Designing a nanobody against a RimI-like acetylase from Knoellia

Our starting design is a nanobody that sits against a mostly helical surface of the ribosomal protein S18 acetylase RimI-like enzyme from Knoellia. All the structures and binding outcomes we discuss come from computation, and none has been measured.

The target: MTRLATPADVDVLLDLRVLMFTSMGTPLEALSDPAWRAEARAWLAAHVDHPATRIVVVEDGGEVVAGGVAEVLAGIPAPSMPRGRLGFISNVATFEHARGRGHGRAVMTDLVGWLEGDGDADRIDLAATEDGAHIYRTMGFTDAAFPTMRRFRP

The starting design: QVKLQQSGGGLVQPGGSLRLSCAASESVSNVLSMGWYRQAPGNQRELVATIISGGGTDYADSVKGRFTISRDNAKNTVYLQMNNLEPGDTAVYYCNLRVLKSPFDLERYWGQGTQVTVSS

Backbone model:
């Protein structure tokens, strides 16, 4: 059902990333900025076969309709992450016409399996929309104890 | 139901010029971007040029200074002016339109493809 992304999938993965942000409320003007899009495209191209990432897509009817990204990031060891190996899942989205067919769960199952296997992560984090949180809870995710805080550069 | 109709390809000698056109079947709101892609036999499809809502443009390194993307909103049409063409520009060119139909629905539309052949 899922397959590893290739360089040919970078463009559609960027579309899925845009879709993720719009679904979270990011306005069109911010998403239309070519500078961030160029950086994101370059990052995806550099990481399709990177050993610390896993990027997967789902094809339906000969086209990519869903995908997601997992990373293993280095952090300071902690009781919940004793080797400092943080798994992070992002870029999980499905195009509207293909929703309701289990593709998001298929992507999450693949990425979690990789992070717990070859990725060898201590803990897996993600940021969830309200809609996604119900599915992720069925997969063993729980709310973080403390909210994320952000400081933006002027 | 937006349809993209392309025109303007063909055979041209090295150093020549072509202008590709891509017309949308209707006026479209909430356009994220319009662009041109190309695919040569045996290669993956690659981005050539993008024009973003608000007018910003971006180009593949291989075509910078030679190709210009532009848009005529009154005609719902995007253009690619290709100058100083090289044999390496030989490909099928596809126009593309990305539309945010709702915060949860990003749609992508593709033109039918136009062959460009640069040969002596």

Residues are numbered sequentially along each chain, not by an antibody scheme. The binder's CDR3 loop spans the target's acidic Asp11 and Asp15, its Val18, Thr22 and Ser23, and its loop around Glu96. CDR1 and CDR2 meet the target near Ser32, while the binder's framework residues Tyr37 and Gln44 reach target Asp11 and Ala8, respectively. We compare each design with the baseline, meaning the best design so far.

1. We begin with L32A+L106F. Binder Leu32, in CDR1, nestles among target Val18, Leu28, Leu31 and Ser32, and Leu106, in CDR3, rests on target Asp15 and Val18. The calculation strongly disfavors the pair and cannot place the binder reliably. Alanine may leave a hollow, or phenylalanine may crowd the helix, but we cannot separate their effects.

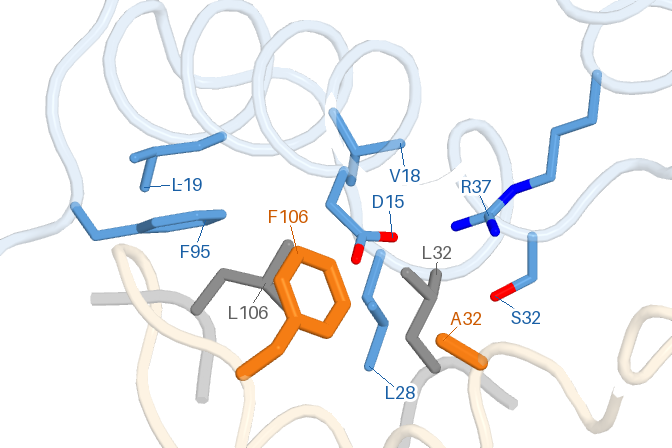
L32A+L106F near target Asp15, Val18 and Leu28, with old side chains in gray, new ones in orange and target residues in blue. Throughout, dashed lines are the polar contacts of just the one model drawn; only those that persist from model to model count as bonds in the text.

2. R98T replaces a CDR3 arginine that forms salt bridges with target Asp11 and Asp15, close to the target's positive Arg37. This design is heavily disfavored, and no dependable binding arrangement emerges. Threonine is short and neutral, so the likely cost is the lost pairing with the aspartates.

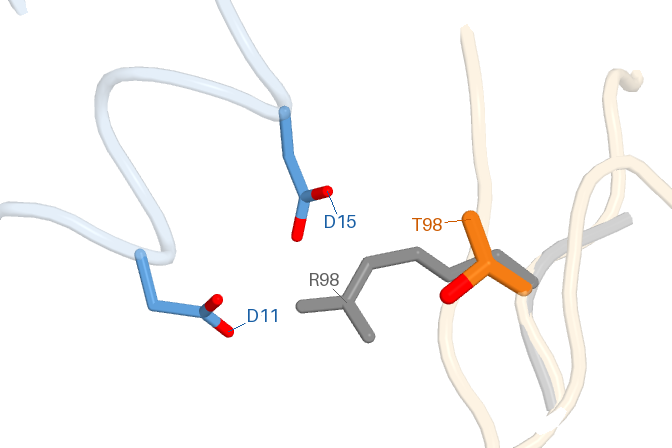
R98T, overlaid on the earlier design's pose, beside target Asp11 and Asp15.

3. Now consider F104R. Binder Phe104, in CDR3, leans on target Ser23, and its backbone hydrogen-bonds to target Arg99. The calculation is essentially indifferent, so we keep the baseline. The Ser23 contact goes and the new positive charge lies near Arg99, but the backbone bond survives, suggesting that it matters more than the ring.

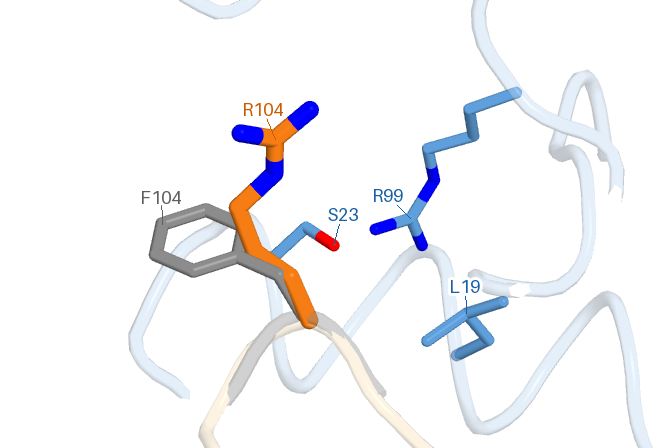
F104R with target Leu19, Ser23 and Arg99.

4. In D58T+L106I, we change CDR2's Asp58, which only grazes target Ala38, and Leu106, which lies against target Asp15 and Val18. The result is strongly disfavored, with the binder's position left uncertain. Isoleucine branches closer to the backbone than leucine and may fit the helix poorly, although losing the charge at 58 could also be responsible.

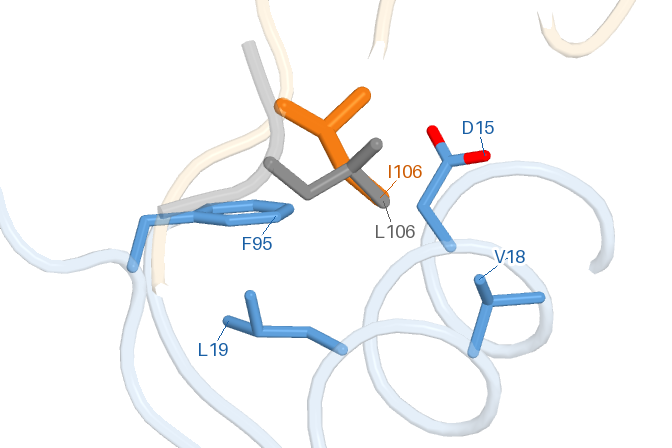
L106I with target Asp15, Val18, Leu19 and Phe95.

5. S33G+F104L alters binder Ser33, a CDR1 residue that brushes target Arg37, and Phe104, the partner of target Ser23 and Arg99. It comes out about level with the baseline and is not carried forward. Leu104 preserves the old contacts, while Gly33 has no lasting partner. Binder Leu32 loses target Leu31 and Ser32, but CDR2 gains contacts, including a salt bridge from Asp58 to target Arg41, so gains and losses may cancel.

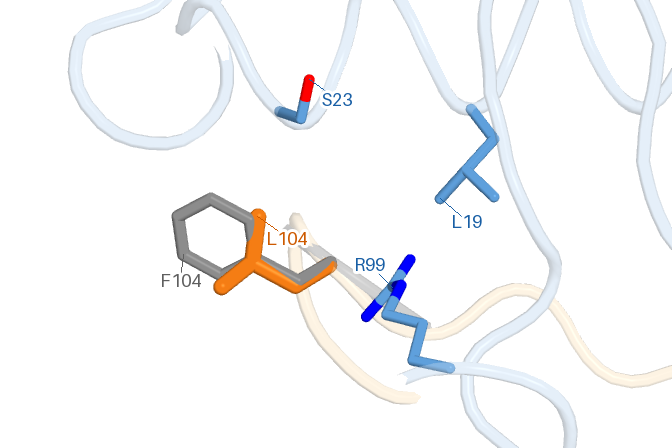
F104L beside target Leu19, Ser23 and Arg99.

6. R98K changes the binder arginine that bridges target Asp11 and Asp15 near target Arg37. The calculation favors it, and it becomes our baseline. Lysine keeps the salt bridges without the close approach to Arg37, while binder Leu32 trades target Leu31 and Ser32 for Arg37. Taken with the threonine result, this suggests that the site needs a positive charge and accommodates lysine's compact tip more easily.

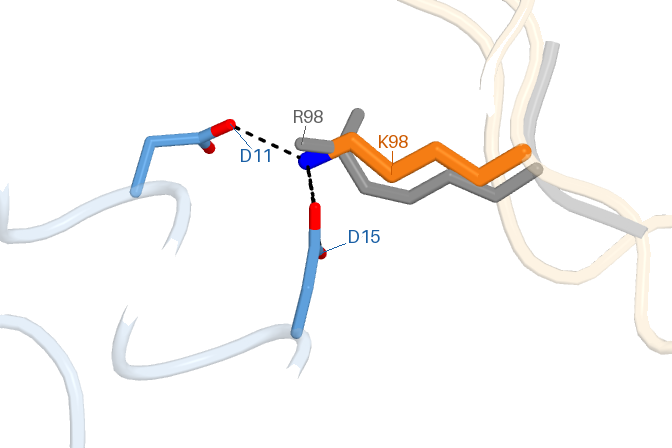
R98K with target Asp11 and Asp15.

7. With D105L we replace a CDR3 aspartate that touches target Glu96, one negative charge beside another. The change is disfavored by a wide margin. Leucine still touches Glu96 and removes the apparent repulsion, so the contacts do not explain the result. Perhaps aspartate supports the loop's shape or suits a position exposed to water.

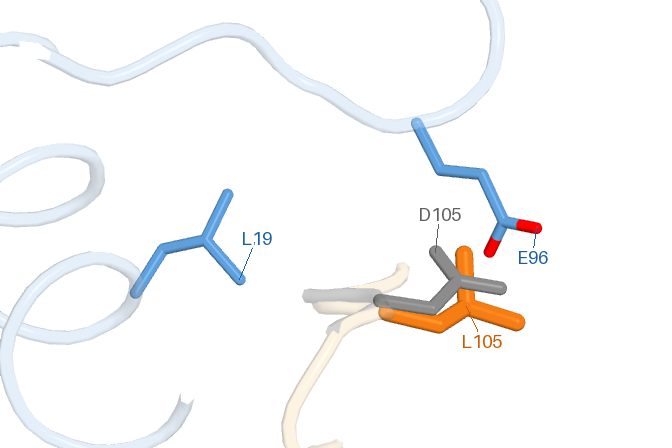
D105L with target Leu19 and Glu96.

8. Next is P103A+L106R. The backbone of binder Pro103 hydrogen-bonds to target Thr22 and Ser23, and Leu106 now rests on target Asp15. The calculation strongly disfavors this design and finds no trustworthy placement. Arginine might seem a natural partner for Asp15, but it may be too long and polar here, or losing proline may loosen CDR3.

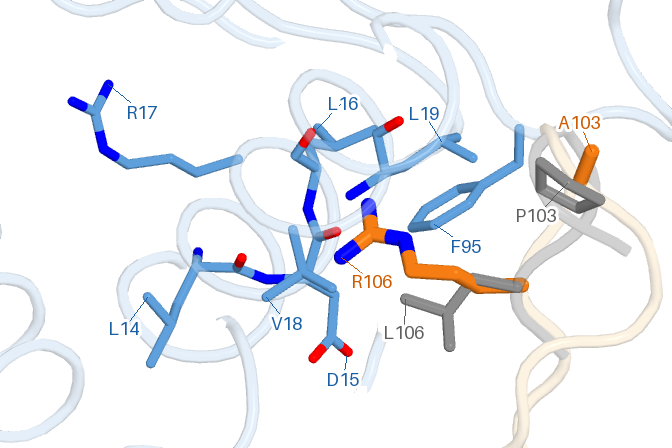
P103A+L106R, overlaid on the earlier design's pose, near target Asp15, Val18, Leu19 and Phe95.

9. L32I+F104S changes binder Leu32, currently against target Val18, Leu28 and Arg37, and Phe104, at target Ser23 and Arg99. The pair is favored, and both changes join Lys98 in the baseline. Ile32 only skims those neighbors, and Ser104 keeps just the backbone bond to Arg99. Binder Leu106 regains target Val18, while Leu100 loses target Leu28. Lighter contact does not readily explain a gain; the loops may settle more comfortably, but neither change can take the credit alone.

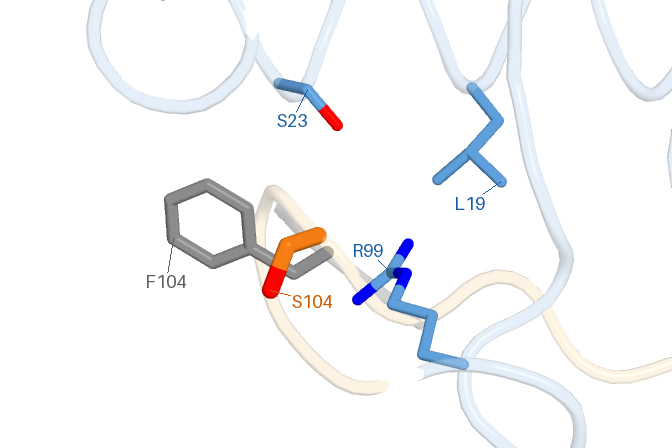
F104S with target Leu19, Ser23 and Arg99.

10. S104H+D105A alters neighbors in CDR3: Ser104, whose backbone bonds to target Arg99, and Asp105, beside target Glu96. The calculation disfavors it. His104 keeps the backbone bond and adds a hydrogen bond to target Ser23, and Ala105 still touches Glu96. Given D105L, losing the aspartate is the likelier cause, though histidine may contribute.

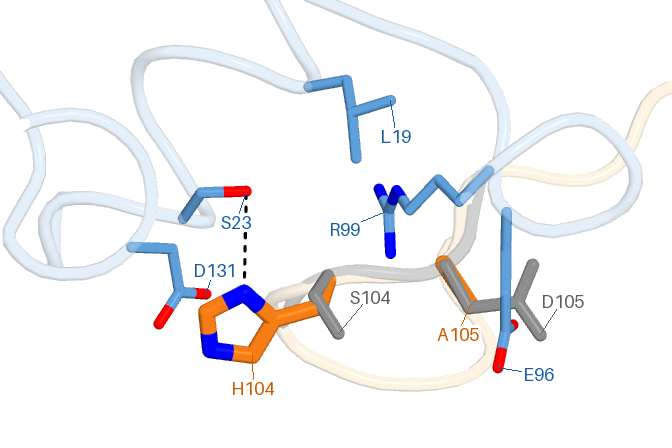
S104H+D105A near target Ser23, Glu96 and Arg99.

11. We turn to CDR2 with I52L+D58E. In the baseline, binder Ile52 lies against target Ser32, Pro34 and Arg37, and Asp58 forms a salt bridge with target Arg41. This design is favored, and we carry both changes forward. Leu52 keeps the same partners, Glu58 pairs with both Arg37 and Arg41, and binder Ile32 settles against target Leu28. Glutamate's longer reach is a plausible reason, although it is not tested alone.

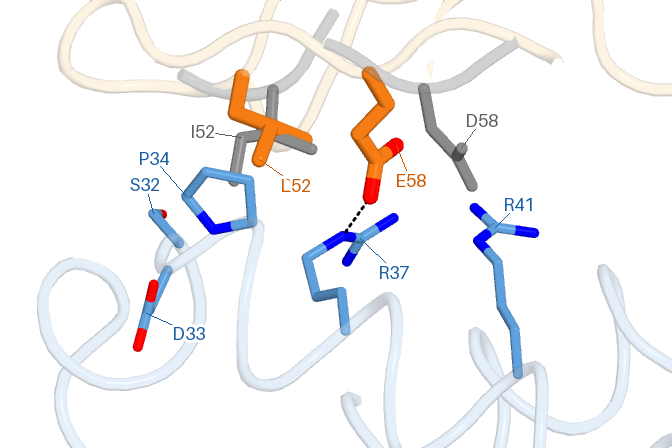
I52L+D58E with target Ser32, Pro34, Arg37 and Arg41.

12. L52E+L100V replaces binder Leu52, on target Ser32, Pro34 and Arg37, and CDR3's Leu100, on target Thr22. It is sharply disfavored. Glu52 loses Ser32 and forms a salt bridge with Arg37, while binder Glu58 loses its own bridge to that arginine. Val100 touches target Thr22 and Leu28. The glutamates may be competing for one partner, and valine's shape may carry a separate cost.

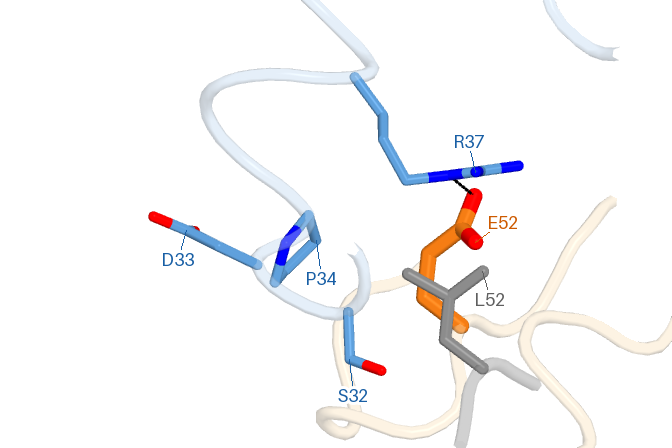
L52E with target Ser32, Asp33, Pro34 and Arg37.

13. L100F changes only the binder leucine that rests on target Thr22. The calculation strongly disfavors it. The ring reaches target Val18, Leu19, Thr22 and Leu28, but binder Leu106 loses its contact with Val18. The extra bulk may disturb its neighbor's fit, so touching more of the target need not improve predicted binding.

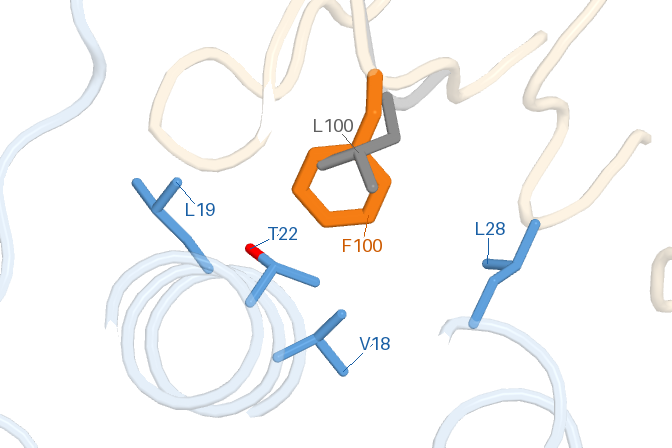
L100F among target Val18, Leu19, Thr22 and Leu28.

14. In I32Y+L100P, the outgoing binder residues are Ile32, against target Leu28, and Leu100, against target Thr22. The combination is heavily disfavored. Tyr32 spreads over target Val18, Leu28 and Leu31 and hydrogen-bonds to Arg37 and the Leu31 backbone, while Pro100 touches Leu28 instead of Thr22. Proline may distort CDR3, or tyrosine may overfill the patch.

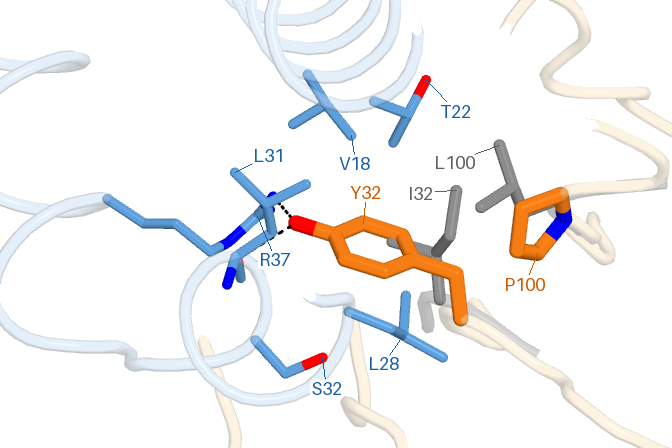
I32Y+L100P near target Val18, Thr22, Leu28, Leu31 and Arg37.

15. L100T+S104F changes binder Leu100, on target Thr22, and Ser104, bonded through its backbone to target Arg99. The calculation disfavors this by a large margin. Thr100 still meets Thr22 and Phe104 adds contact with target Ser23, yet binder Leu106 again loses target Val18. Since earlier baselines accommodate Phe104, suspicion falls mainly on the smaller, polar threonine, though the pair cannot prove it.

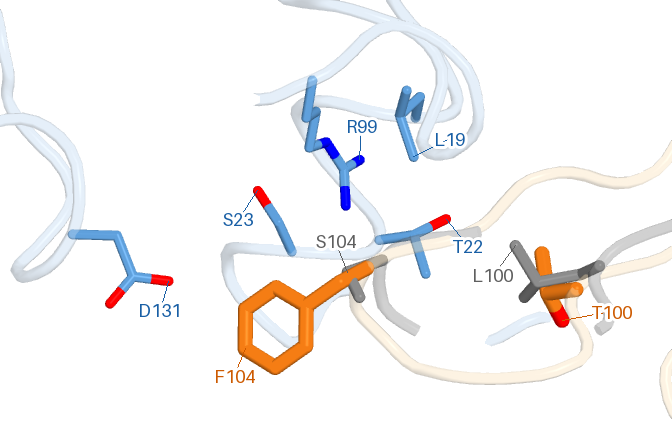
L100T+S104F near target Leu19, Thr22, Ser23 and Arg99.

The best design overall is design 11, which carries L32I+I52L+D58E+R98K+F104S. The calculation strongly favors it over the start and predicts its interface with confidence.

Its sequence: QVKLQQSGGGLVQPGGSLRLSCAASESVSNVISMGWYRQAPGNQRELVATILSGGGTEYADSVKGRFTISRDNAKNTVYLQMNNLEPGDTAVYYCNLKVLKSPSDLERYWGQGTQVTVSS

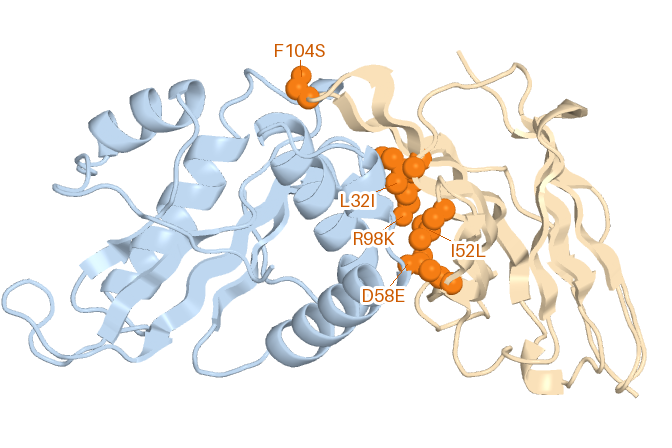
The whole final complex, with the target in pale blue, the binder in pale orange and the side chains that differ from the start as orange spheres.

So what does this target want from a binder? The predictions favor complementary charges on either side of a nonpolar patch. Binder Lys98 and Arg108 pair with target Asp11 and Asp15, supported by a hydrogen bond from Tyr37, while binder Glu58 pairs with target Arg37 and Arg41. For the nonpolar contacts, they favor medium-sized aliphatic side chains: Ile32 on target Leu28, Leu52 by target Pro34, Leu100 on target Thr22, and Leu106 on target Val18 and Leu19. Binder Pro103 and Ser104 contribute through their backbones, and position 104 accepts quite different side chains.

The predictions argue most directly against putting a short, neutral residue at binder position 98, an aromatic ring at 100, or leucine in place of Asp105, despite that aspartate's acidic neighbor. Paired changes also caution, less conclusively, against other replacements for Leu100, against altering Pro103 or Leu106, against a tiny or bulky residue at 32, and against an acid at 52 that may compete with Glu58.